Client: My target is an N-terminal domain-containing protein from Sulfurimonas sp., possibly just one domain of it: MQTQNNNTTEQRHYRKTVIELYTEAVDKVTSSRLSAQQVSASGNNFTGLNNNILANAQKELGYKSNVWFTEKQMQEQNLVQIDEDNYGVILFSTYLKDIEGTNRKEKALRFYKVFNKDALETIPL

My starting minibinder is: SKSLEEIAREVFEKMKNMSLDEVFSYLNSLLMNSDQPMLLVAALYKEAKRILASPNASAEEKRAAIYFKKFIAKLESGGGEEDENQ

In silico complex, binder last:
């Protein structure tokens, strides 16, 4: 008899998908009332469920900072994860996508990762 | 008045007879027009998981669940990060 899933904790973490991680985060915040304000590296406030997901992650992971960086923002500021196995927190949102062959944009859906400032360090020289 | 769990079940019933392209179009419209797209996408995933784990789910239901997972994989690979929802 063969299963597709491994039973070890390390193997389960390795095999978790983005949607699984996101759904687990959503479940935690729908059973919780954490609403501490979270802020992007660009200084904008997170809102709604994304804010709650990050507030819960801040508390669970013991971060002191409420500032979160996207992977692009990390590159722009020469930052990397302190722990290379830290894959961040998954968020779901809309973004403006270019319509190919035009000057117009349309709204689209995406998942993306953010990383707490406390989980990051400047790339050493 | 319907719960997101009940809505998710109804969505998968509708998708049982859809092609992959029809599922993609339907799910994109559904999520873009939803008042709670973030909660809805999570509820849909839970229903897909339930269907795939069920010994009693029909082949059409399982196909719809597989198509949903393909839709999600597309969302995981798309998009720039400049326009993040704050």
């Amino acid at each position: 008899m063969q299963t597709q899933n491994n039973n070890t904790t390390e193997q389960r973490h390795y095999r978790k998908t983005v949607i699984e991680l996101y759904t687990e985060a959503v479940d935690k915040v729908t059973s919780s009332r954490l609403s501490a304000q979270q802020v992007s590296a660009s200084g904008n406030n997170f809102t709604g469920l994304n804010n709650n997901i990050l507030a819960n992650a801040q508390k669970e992971l013991g971060y002191k900072s409420n500032v979160w960086f996207t992977e692009k923002q990390m590159q722009e500021q020469n930052l990397v994860q302190i722990d290379e196995d830290n894959y961040g927190v998954i968020l779901f949102s809309t973004y403006l996508k270019d319509i190919e062959g035009t000057n117009r944009k349309e709204k689209a859906l995406r998942f993306y990762k953010v990383f707490n400032k406390d989980a990051l360090e400047t790339i050493p020289l | 008045s319907k719960s997101l769990e009940e809505i998710a079940r109804e969505v998968f019933e509708k998708m049982k007879n859809m092609s992959l392209d029809e599922v993609f179009s339907y799910l994109n419209s559904l999520l873009m027009n939803s008042d709670q797209p973030m909660l809805l996408v999570a509820a849909l995933y839970k229903e897909a998981k339930r269907i795939l784990a069920s010994p009693n789910a029909s082949a059409e239901e399982k196909r719809a669940a597989i198509y949903f997972k393909k839709f999600i994989a597309k969302l995981e690979s798309g998009g720039g990060e400049e326009d993040e929802n704050q």

How does it sit?

Consultant: Binder helices 2, 3 and 4 cover a target helix carrying I19, Y22 and V26 and strands carrying F92, L109 and F111. The binder's acidic tail lies alongside. All structures and binding changes here are computed, not measured.

Client: Binder M32 touches target T94, K107 and L109. If M to L at position 32 were the only difference, would binding remain the same?

Consultant: No, it is predicted to increase. Leucine trades target T94 for A108, and its branched shape may fit these strands better. This becomes the running best.

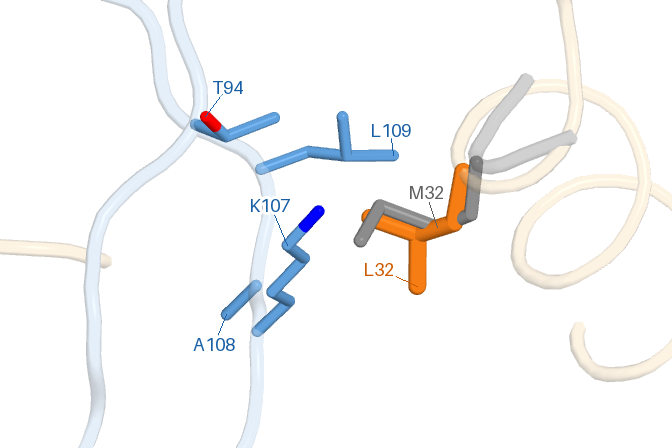
M to L at position 32 near target T94, K107, A108 and L109, with the old side chain gray, the new orange and target residues blue. These views use one predicted model apiece and draw its polar contacts as dashes; the description keeps to bonds found in a majority of the models.

Client: Tail residue E81 hydrogen-bonds through backbone to target R110, near the like-charged D98. Should I prioritize E to D at position 81?

Consultant: No particular reason; predicted binding is unchanged. Aspartate only grazes target K72, and losing the bond may offset escaping the repulsion.

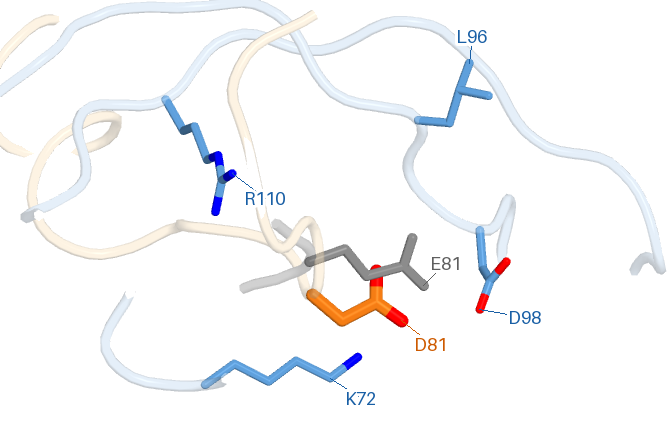
E to D at position 81, with target K72, D98 and R110.

Client: Binder V41 touches target Y22 and F92, while binder L75 touches F92, L109 and F111. Suppose V to N at position 41 and L to M at position 75 were introduced together?

Consultant: Binding would probably weaken greatly. No reliable pose emerges, so the new contacts are unknown. Polar asparagine may suit that aromatic patch poorly, but either substitution could be responsible.

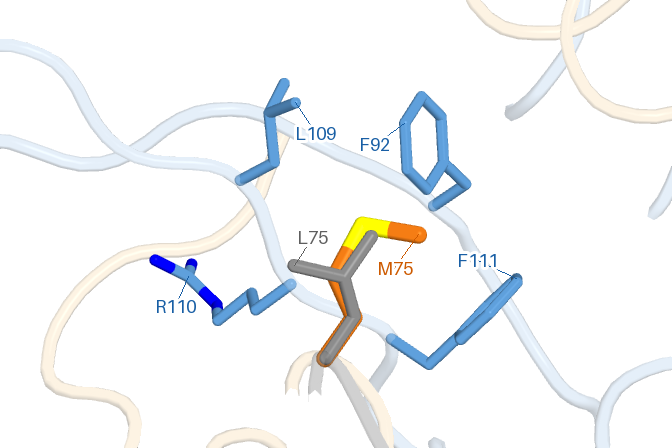
L to M at position 75, with target F92, L109 and F111.

Client: Binder A42 touches target V26, and binder E81 still bonds to R110. What's the outcome of A to V at position 42 with E to D at position 81?

Consultant: A predicted improvement, and both carry into the running best. Valine reaches target Y22, T23 and V26; aspartate touches K72 and keeps the R110 bond. Since the tail substitution alone was neutral, valine's fuller packing probably explains the gain.

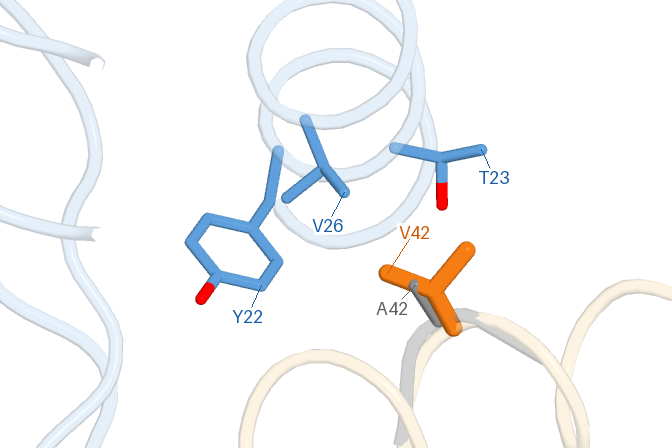
A to V at position 42, with target Y22, T23 and V26.

Client: Binder E76 touches target V18 and F111 and hydrogen-bonds to I19's backbone. With only E to W at position 76, would binding remain the same?

Consultant: Yes, in the model. Tryptophan loses the bond but adds target I90, Y112 and K113, perhaps an even exchange.

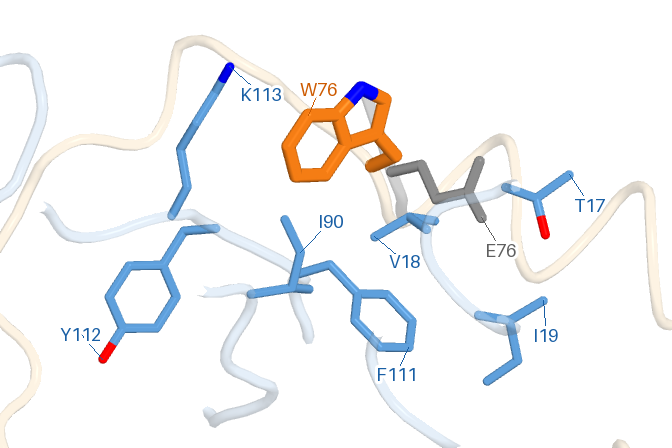
E to W at position 76, with target V18, I19, I90 and F111.

Client: Binder G80 grazes target R110. Should I prioritize G to N at position 80?

Consultant: No particular reason; computed binding holds steady. Asparagine also just brushes R110, apparently adding little.

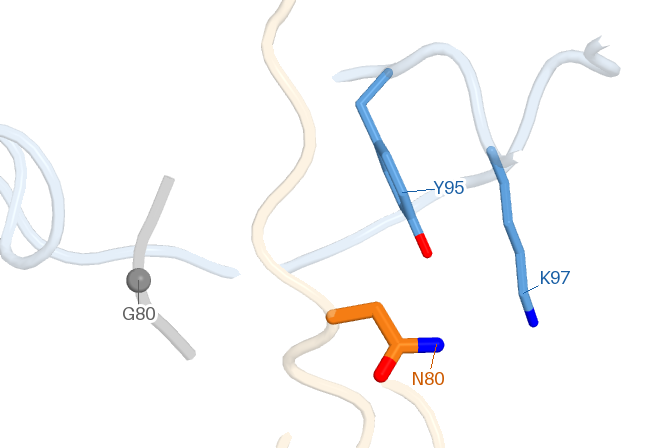
G to N at position 80 near target Y95 and K97, with the old binder overlaid on the new pose.

Client: Binder E82 lightly touches target T70, R110 and Y112. What would E to Q at position 82 do to binding?

Consultant: Probably very little. Glutamine rests against R110, and the negative charge seems dispensable.

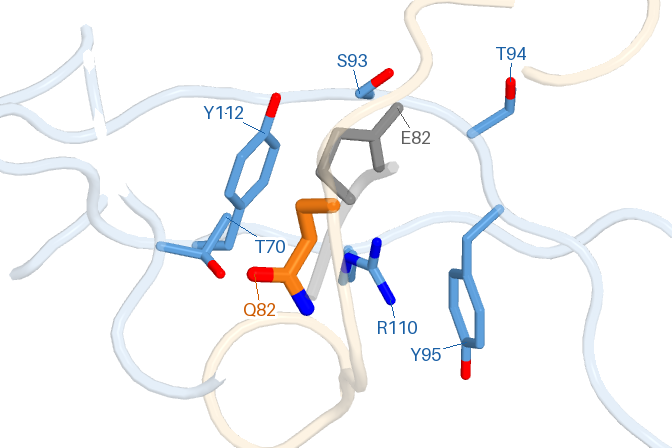
E to Q at position 82, with target T70, R110 and Y112.

Client: Binder D81 touches target K72 and bonds to R110. What's the outcome of D to S at position 81?

Consultant: No meaningful predicted shift. Serine loses K72 but keeps the backbone bond, which apparently needs no acidic side chain.

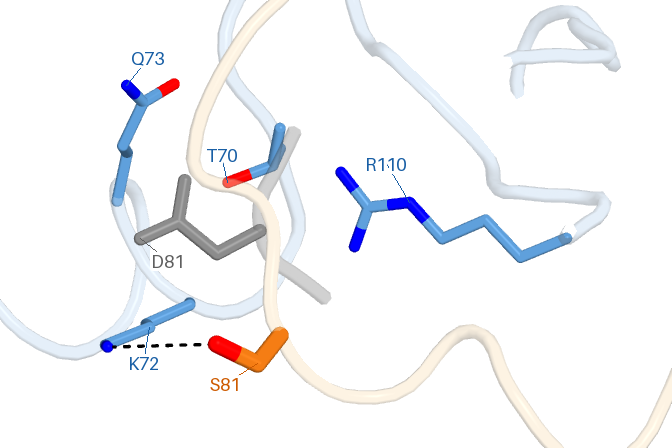
D to S at position 81, with target K72 and R110.

Client: Binder L32 lies against target K107, A108 and L109. With only L to V at position 32, would binding remain the same?

Consultant: Yes, as modelled. Valine keeps those contacts, so a smaller branched hydrophobe seems sufficient.

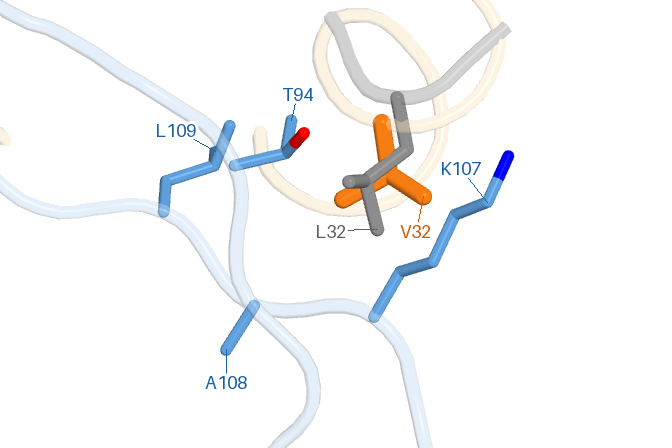
L to V at position 32, with target K107, A108 and L109.

Client: Binder L31 touches target L109. Should I prioritize L to Y at position 31?

Consultant: No, deprioritize it; predicted binding falls. Tyrosine still touches L109, but binder L32 loses target A108, and binder L75 loses a backbone hydrogen bond to F111. The bulkier ring may displace its neighbors.

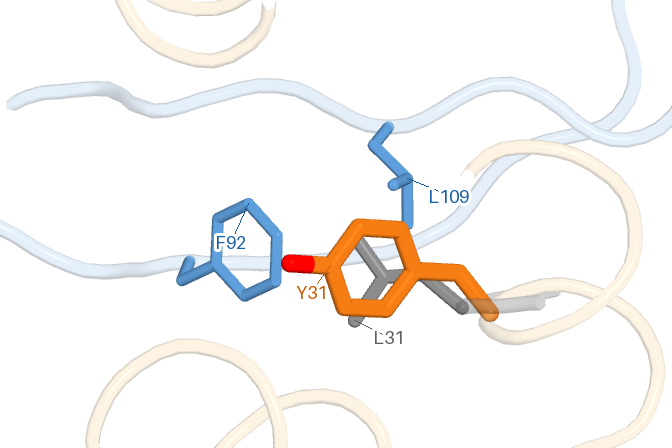
L to Y at position 31, with target F92 and L109.

Client: Binder L39 touches target L49. Suppose L to E at position 39 were introduced?

Consultant: Expect little change in binding. Glutamate still meets L49, perhaps through its carbon stem, while the tail gains contacts with target T70 and R110.

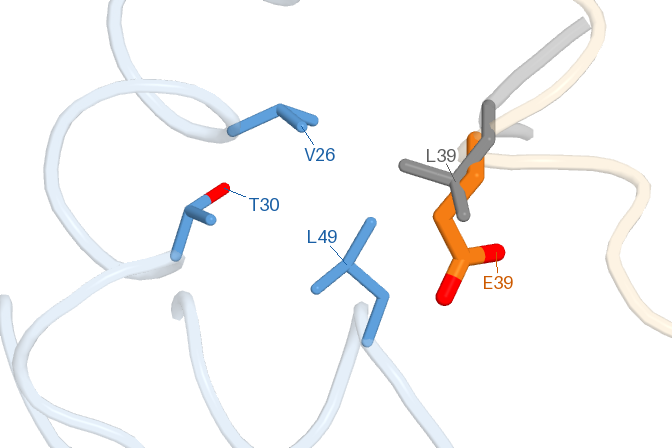
L to E at position 39, with target V26, T30 and L49.

Client: Binder E84 skims target L96. What's the outcome of E to A at position 84?

Consultant: No meaningful computed shift. Alanine sits against target F46 instead, suggesting a mobile tail.

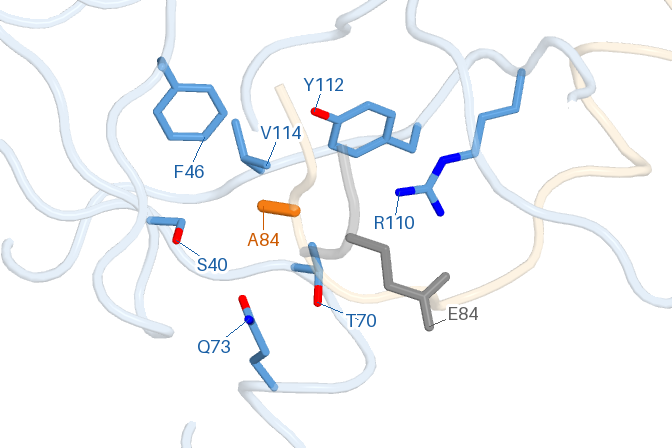
E to A at position 84 near target F46 and R110, with the old binder overlaid on the new pose.

Client: Binder L32 covers target K107 through L109; binder E76 meets V18, I19 and F111. With L to A at position 32 and E to L at position 76, would binding remain the same?

Consultant: No, it is predicted to drop sharply. Alanine retains only target K107, adding a backbone bond there, and leucine retains only V18. Both sites lose packing, a plausible cause, but their shares cannot be separated.

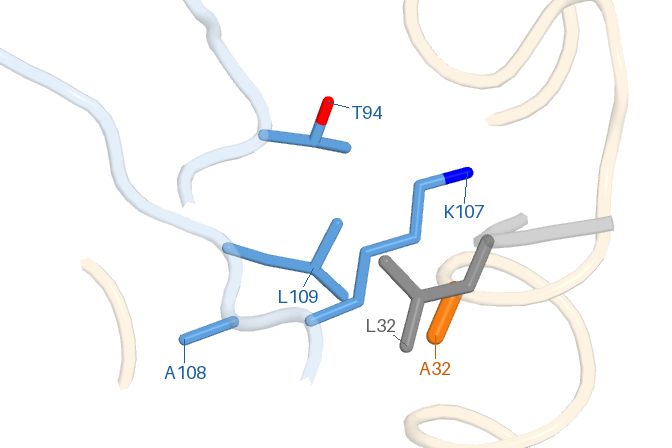
L to A at position 32, with target K107, A108 and L109.

Client: Binder G79 has no lasting target contact. Should I prioritize G to Q at position 79?

Consultant: No particular reason; modelled binding is unchanged. A backbone bond to target Y95 appears, perhaps too exposed to matter.

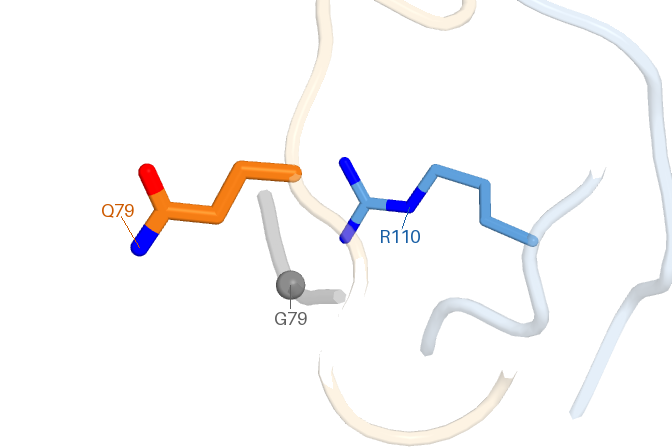
G to Q at position 79 near target R110, with the old binder overlaid on the new pose.

Client: Binder D81 contacts target K72 and R110. Suppose we reverted it, D to E at position 81?

Consultant: Binding would probably change little. Glutamate merely grazes K72, which further supports crediting binder V42 for the earlier gain.

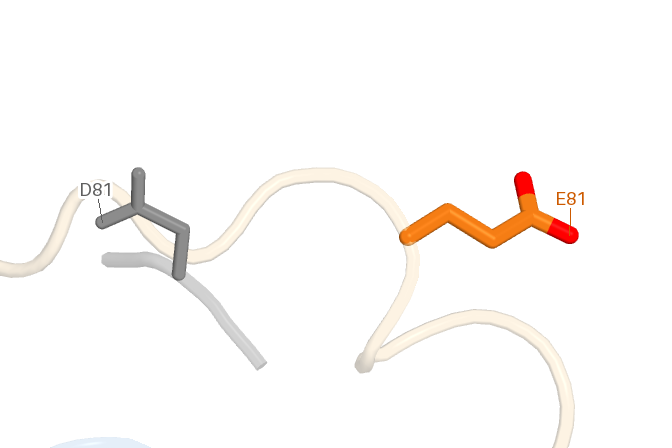
D to E at position 81, with the old binder overlaid on the new pose and no target residue close enough to draw.

Client: Binder N85 touches target Y95. What's the outcome of N to Y at position 85?

Consultant: No meaningful predicted shift. Tyrosine spreads across target T94, Y95 and L96, but pinning down a loose tail may cost what that packing earns.

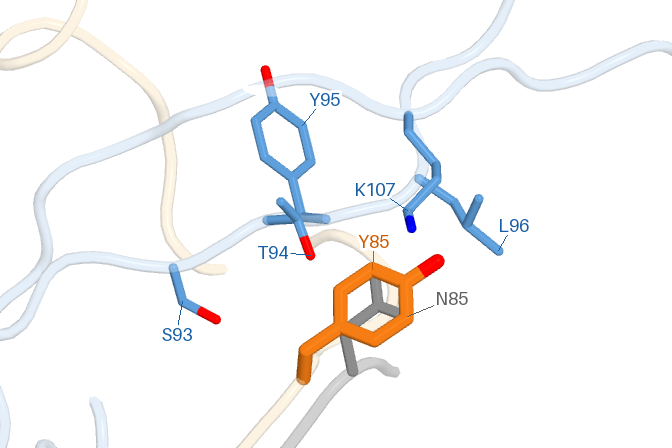
N to Y at position 85, with target T94, Y95 and L96.

Client: Binder Y45 covers target I19, E20 and T23, hydrogen-bonding to E20; binder E76 meets V18, I19 and F111. With Y to D at position 45 and E to F at position 76, would binding remain the same?

Consultant: No, a large decrease is predicted, and the pose moves. Aspartate retains only target I19; phenylalanine touches V18, F111 and K113 but loses the I19 bond. Tryptophan was tolerated at 76, so I suspect replacing tyrosine's ring with a negative charge near target E20, though this mutant cannot isolate that.

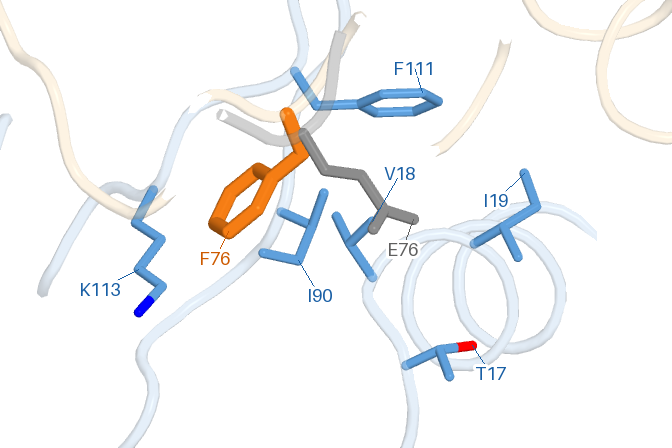
E to F at position 76, with target V18, I19, F111 and K113.

Client: Binder D83 brushes target S42, Q73 and R110. Should I prioritize D to V at position 83?

Consultant: No particular reason; expected binding is unchanged. Valine leans on target R110 and Y112, again suggesting that tail contacts contribute little.

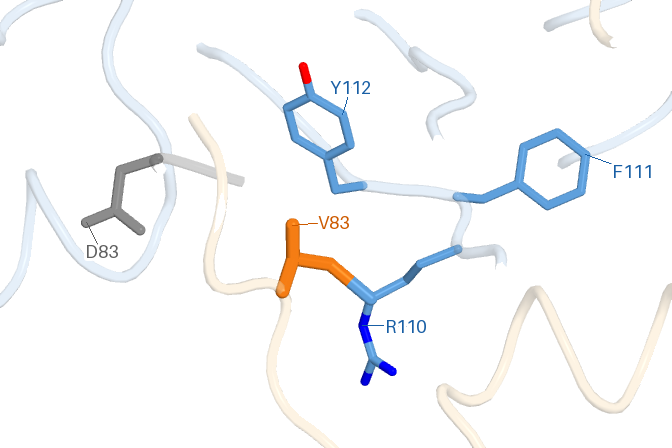
D to V at position 83 near target R110 and Y112, with the old binder overlaid on the new pose.

Client: Binder M38 touches target Y22, L49, N50 and F92. Suppose M to G at position 38 were introduced?

Consultant: Binding would likely improve greatly, making this the running best. Glycine only skims target Y22, L49 and F92, and binder L75 loses its backbone bond to F111, but binder P37 now rests on F92. Removing methionine may let helix 3 seat better, though contacts alone don't explain so large a gain.

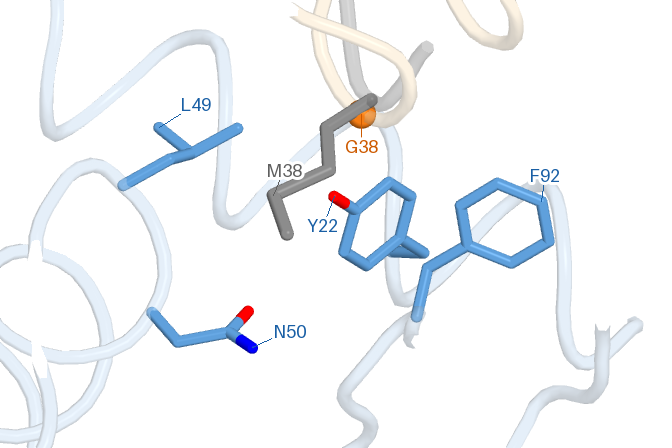
M to G at position 38, with target Y22, L49, N50 and F92.

Client: Which design is best overall?

Consultant: That mutant, carrying L32, G38, V42 and D81. It has a confidently modelled interface and is predicted to bind far better than the start: SKSLEEIAREVFEKMKNMSLDEVFSYLNSLLLNSDQPGLLVVALYKEAKRILASPNASAEEKRAAIYFKKFIAKLESGGGDEDENQ

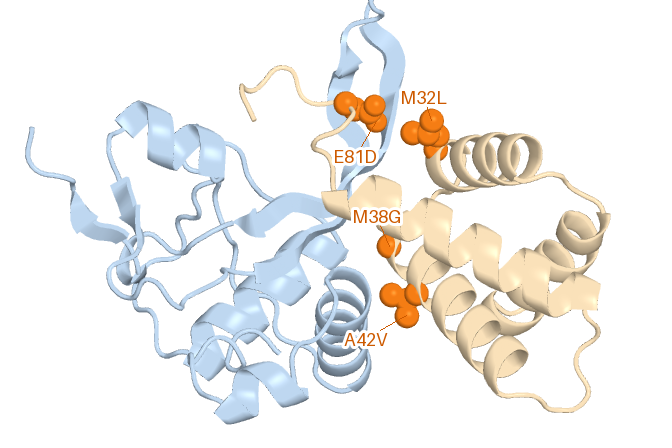
The final complex, with the target pale blue, the binder pale orange and side chains differing from the start as orange spheres.

Client: What does this target want from a binder?

Consultant: The predictions favor compact hydrophobic packing. Against the target strands, that means leucine rather than tyrosine at binder position 31, and leucine or valine at 32. Along the target helix, they favor valine at 42 and glycine at 38, with binder P37 on target F92.

Keep binder V41, Y45 and L75, although each was changed only within a pair. Binder I72 on target I19 and F111, and binder K46's salt bridge to D27, persist but are untested. Position 76 accepts glutamate or tryptophan, and 39 leucine or glutamate. Tail substitutions from 79 to 85 offer little.

The predictions argue against all three paired changes that put asparagine at 41, alanine at 32 or aspartate at 45, and against assuming that more contacts mean tighter binding.